Q: What is the starting design, and how does it sit?

A: It is a nanobody against a PAP2 family phosphatase from Sphingomonas.

Target: MAAGTMSLAMTAPANASPASWDRASSIARTGIVSFSLGLPAAKGDWSGLKQDTLALGATAVITEGLKLVSHEQRPDGSDDHSFPSGHTSISFAAAAGIEQRYGWKLGLPAHLAAAFVGLARVEANKHHLHDVVIGAAIGEAAGLLLAHKRRHAHNAPLGAGFSIVF

Starting nanobody: QVQLQESGGGLVQAGGSLRLSCAASGSIDGFEGMGWYRQAPGKQREFVAISQLGFSIYAGSVKGRFTISRDNAKNTVYLQMNSLEPEDTAVYYCNVLTDDGRYWGQGTQVTVSA

Numbering is sequential along each chain, not antibody-style. All structures and binding outcomes here are computed, with no measurements behind them. CDR1 meets target R29, V33 and I90, CDR2 lies along the helix bearing target G57 to E64, and CDR3 reaches a polar cluster around target K67, H87 and R121.

Q: Does binding survive L53S+I57L+L97Y+D99Y intact?

A: No, it is predicted to weaken greatly, with no reliable pose. Originally, binder L53, I57 and L97 rest against target A60, V61 and E64 respectively, while binder D99 forms salt bridges with target K67 and R121. Tyrosine cannot replace that charge, but four simultaneous substitutions obscure the cause.

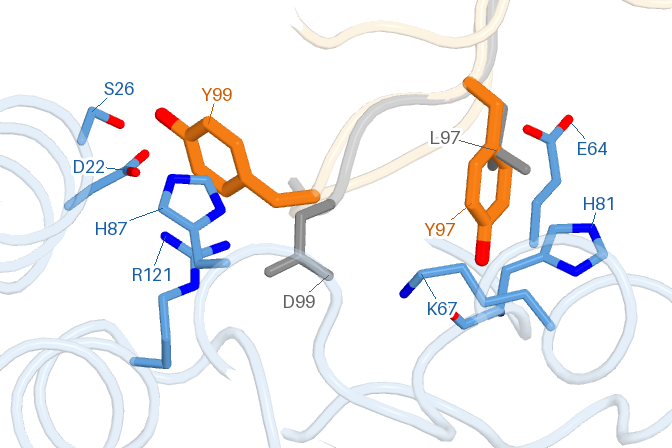
D99Y and L97Y overlaid on the earlier pose near target E64, K67 and R121, with old side chains gray, new ones orange and target residues blue. Dashes in these pictures mark polar contacts in a single prediction; some don't hold up in repeat predictions, and the text doesn't count them.

Q: What's the verdict on F31E+G101S?

A: Unfavorable: much weaker predicted binding, and no dependable placement. Binder F31 lies against target R29, V33 and I90, a largely greasy patch that probably suits glutamate poorly. Binder G101 only grazes target R74 and D79, though its flexibility could matter.

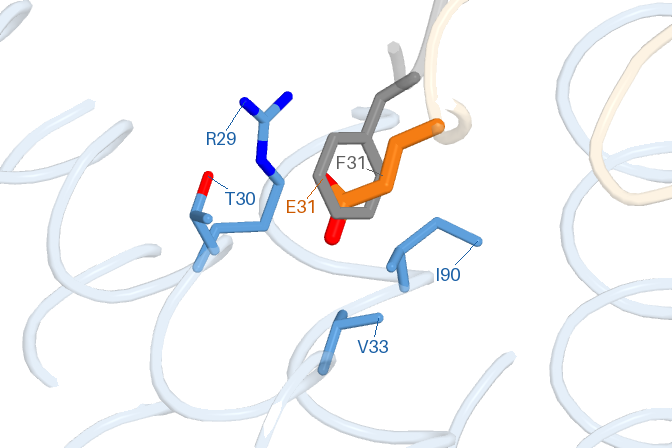
F31E beside target R29, V33 and I90.

Q: Is the D100W variant going to bind worse?

A: Yes, far worse in the prediction, with its pose uncertain. Binder D100 sits near the like-charged target D22 but pairs with target R121. Losing that salt bridge, or adding so much bulk, seemingly outweighs any relief from repulsion.

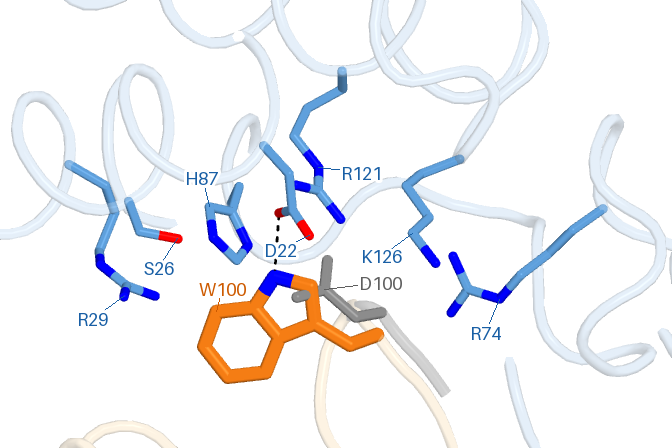
D100W beside target D22, R121 and K126.

Q: True or false: D99N would cost some binding.

A: True, a large predicted loss that leaves no trustworthy pose. Besides its two salt bridges, binder D99 hydrogen-bonds to target S85, H87 and H127 and to the backbone of target G86 and H87. Asparagine is nearly the same size but neutral, suggesting that this pocket needs the carboxylate itself.

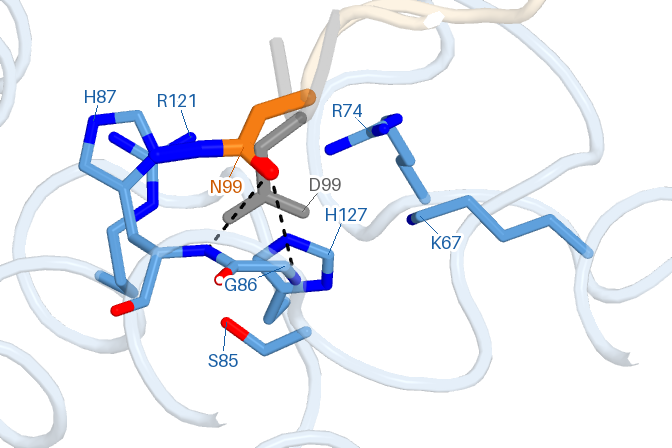
D99N among target K67, H87, R121 and H127.

Q: What does D29Q+F31Y+D99Y+D100H do to affinity?

A: It sharply reduces predicted affinity, and the placement becomes unclear. Three aspartates go, including binder D29, which pairs with target R29. Since replacing binder D99 or D100 alone is already damaging, this says little about positions 29 and 31.

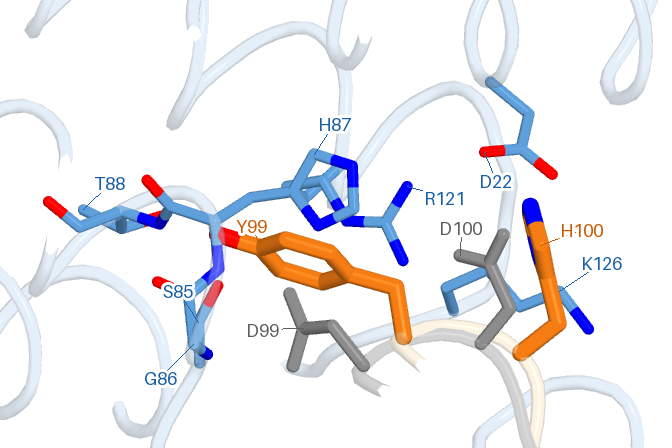
D99Y and D100H overlaid on the earlier pose near target D22, H87 and R121.

Q: Does binding survive L97G?

A: Yes, and it is predicted to improve, making this the incumbent. Leucine presses on target E64 and H81, whereas glycine just brushes E64. Binder R102 gives up a hydrogen bond to target H81 but gains a salt bridge with target E64 and contact with target L68. Removing the leucine plausibly makes room for that pairing.

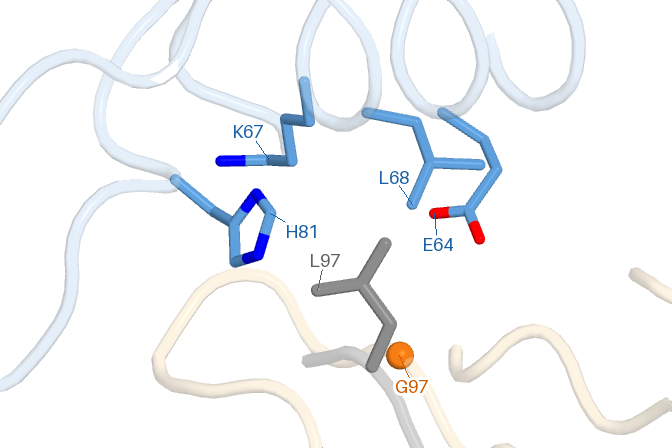
L97G beside target E64, L68 and H81.

Q: What's the verdict on F31Y+G33A+Q52I+G54V?

A: Favorable: much stronger predicted binding, so all four carry forward. Binder Y31 keeps the ring against target R29 and V33, touches I90 and adds a hydrogen bond to R29. Binder A33 newly meets target E64, and binder I52 extends glutamine's contact with target A60 to V61 and E64. Binder V54 skims target T53 and L54. Fuller nonpolar coverage of the helix may help, but no substitution can be credited alone.

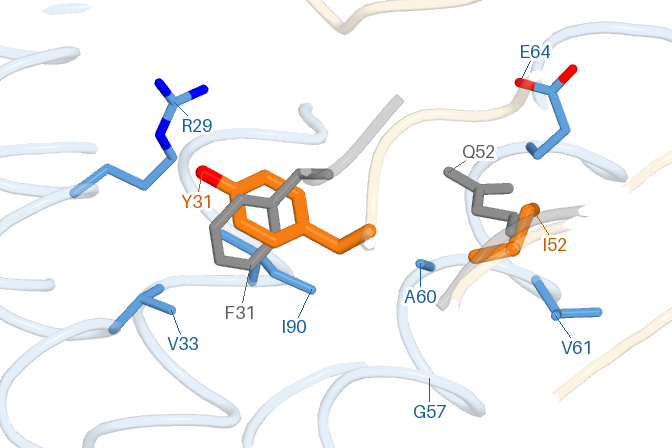
F31Y and Q52I near target R29, A60, V61 and E64, with the old binder overlaid on the new pose.

Q: Will Y31M+L53H bind worse?

A: Yes, it is modelled as worse than the incumbent. Methionine touches target L56 and I90 but loses tyrosine's hold on target R29 and V33. Histidine keeps leucine's contacts with target L56 and G57 and adds a hydrogen bond to the backbone of target T53, which apparently cannot compensate.

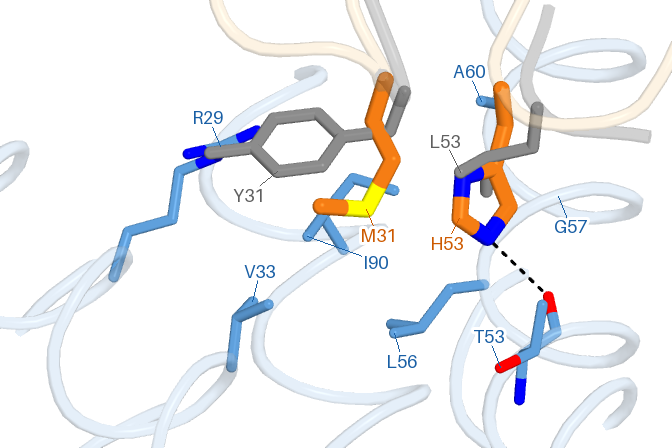
Y31M and L53H near target R29, V33, T53 and L56.

Q: True or false: Y31R+L53W+V54A+G97S would cost binding.

A: True, predicted binding falls steeply and no credible pose emerges. Arginine would bring positive charge near target R29, tryptophan could crowd target L56 and G57, and serine adds a side chain near target E64. Binder V54 has little contact to lose. The causes cannot be separated.

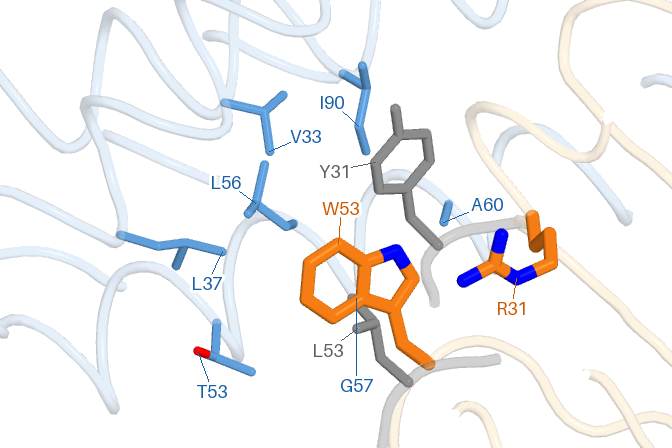
Y31R and L53W overlaid on the earlier pose near target V33, L56 and I90.

Q: What does G97V do to affinity?

A: It greatly lowers predicted affinity, leaving the pose unresolved. Binder G97 scarcely meets target E64, so lost contact is an unlikely explanation. The starting design accommodates leucine here, but valine branches closer to the backbone and may distort the loop or obstruct binder R102.

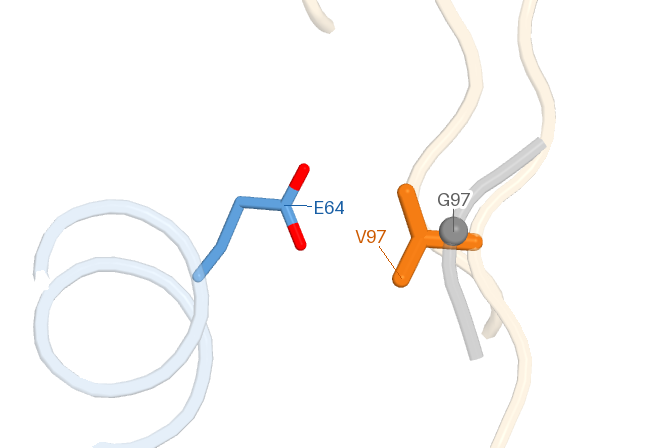
G97V overlaid on the earlier pose beside target E64.

Q: Does binding survive E32D+S56L?

A: Yes, it improves in the prediction, and this becomes the incumbent. Binder E32 only grazes target R29, and neither the new aspartate nor either residue at binder position 56 makes steady contact. The contacts do not explain the gain.

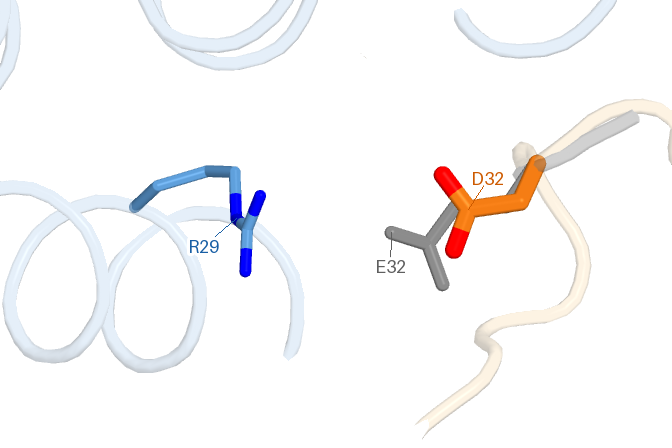
E32D near target R29.

Q: What's the verdict on Y31R+L53R+F55Y+G97Y?

A: Unfavorable: far weaker predicted binding, without a settled pose. Binder L53 and F55 cover a nonpolar stretch from target L54 to V61, probably a poor home for a charge and a hydroxyl. Binder Y31 and G97 also go, so the blame is uncertain.

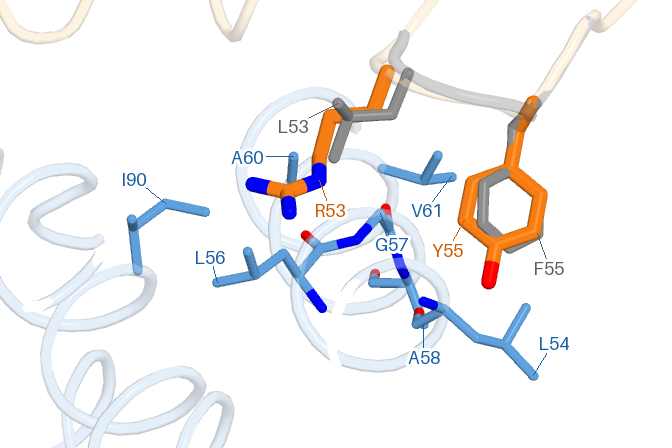
F55Y and L53R overlaid on the earlier pose near target L56, G57 and V61.

Q: Is I50P+I52W+G97L+D100T going to bind worse?

A: Yes, much worse by prediction, with no reliable placement. Both binder isoleucines lie against target E64, where proline could disturb the binder's strand and tryptophan could crowd the fit. Leucine also refills position 97, and threonine gives up the salt bridge to target R121. Any of these might contribute.

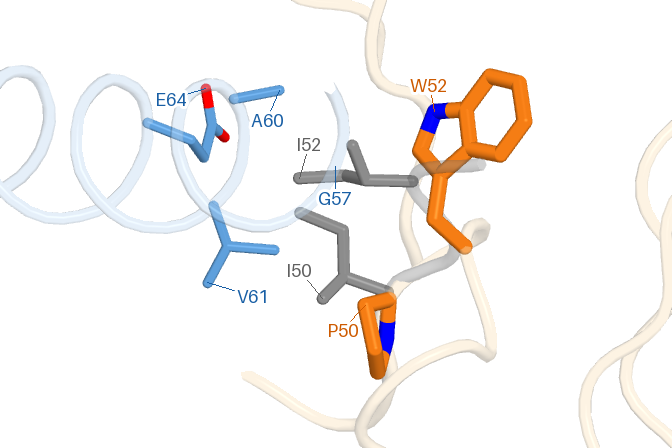
I52W and I50P overlaid on the earlier pose near target A60, V61 and E64.

Q: True or false: G101L+R102D would cost binding.

A: True, the computed loss is large and the pose doubtful. Binder R102 pairs with target E64 and rests on target L68 and H81, so aspartate would likely turn attraction into repulsion. Leucine at 101 may also strain the loop.

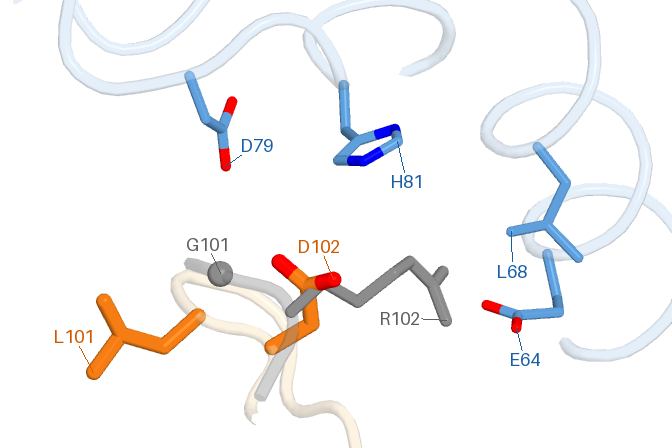
R102D and G101L overlaid on the earlier pose near target E64, D79 and H81.

Q: What does Y31F+I57S do to affinity?

A: Predicted affinity drops sharply, although a pose persists. Phenylalanine still lies against target R29, V33 and I90 but cannot hydrogen-bond to R29, and serine loses isoleucine's contact with target V61. Either loss, or both, could be responsible.

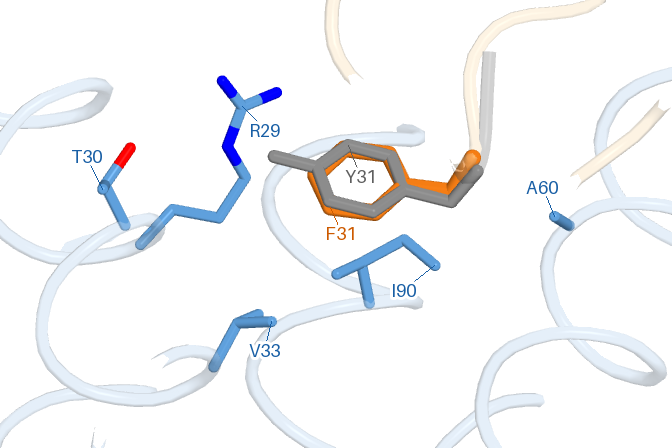
Y31F beside target R29, V33 and I90.

Q: Does binding survive I52D+D100S?

A: No, it is expected to weaken greatly, with no convincing pose. Aspartate replaces a nonpolar contact on target A60, V61 and E64 with a charge that could repel E64. Serine, meanwhile, forfeits the salt bridge to target R121.

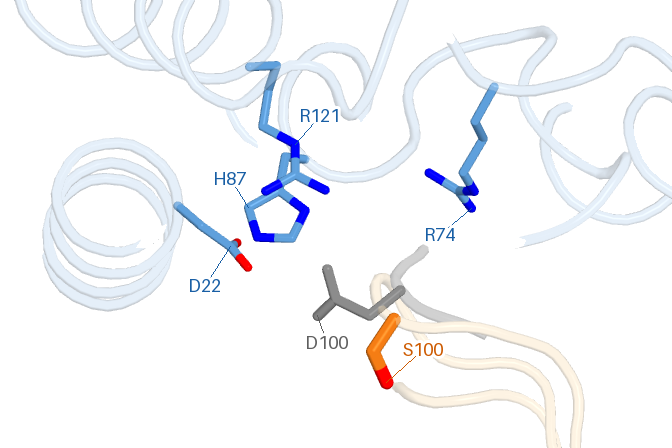
D100S overlaid on the earlier pose near target D22 and R121.

Q: Which design comes out best?

A: The one carrying F31Y+E32D+G33A+Q52I+G54V+S56L+L97G. It has a confidently modelled interface and far better predicted binding than the start.

Final nanobody: QVQLQESGGGLVQAGGSLRLSCAASGSIDGYDAMGWYRQAPGKQREFVAISILVFLIYAGSVKGRFTISRDNAKNTVYLQMNSLEPEDTAVYYCNVGTDDGRYWGQGTQVTVSA

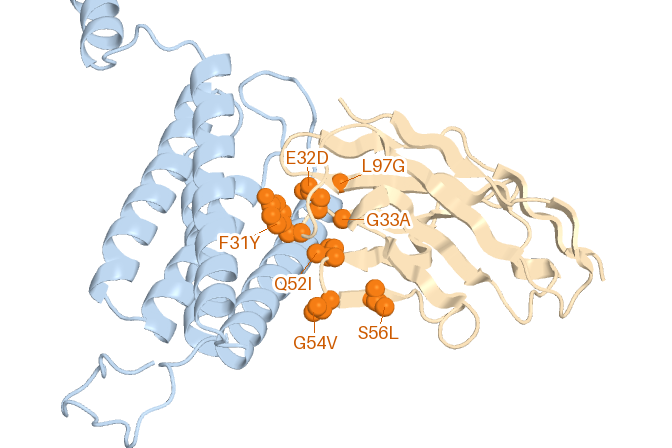
The final complex, with the target pale blue, the binder pale orange and substituted side chains as orange spheres.

Q: What does this target want from a binder?

A: The predictions favor aspartate at binder 99 for target K67, H87 and R121, another at 100 for target R121, and arginine at 102 for target E64, with glycine at 97 apparently leaving it room. They favor tyrosine at binder 31 against target R29, V33 and I90, and nonpolar side chains at binder 33, 50, 52, 53, 55 and 57 along the helix from target L54 to E64.

Single substitutions argue most clearly against asparagine at binder 99, tryptophan at 100 and valine at 97. Combined ones suggest, less firmly, avoiding charge at 31, reversed charge at 102, and polar or oversized residues on the CDR2 face.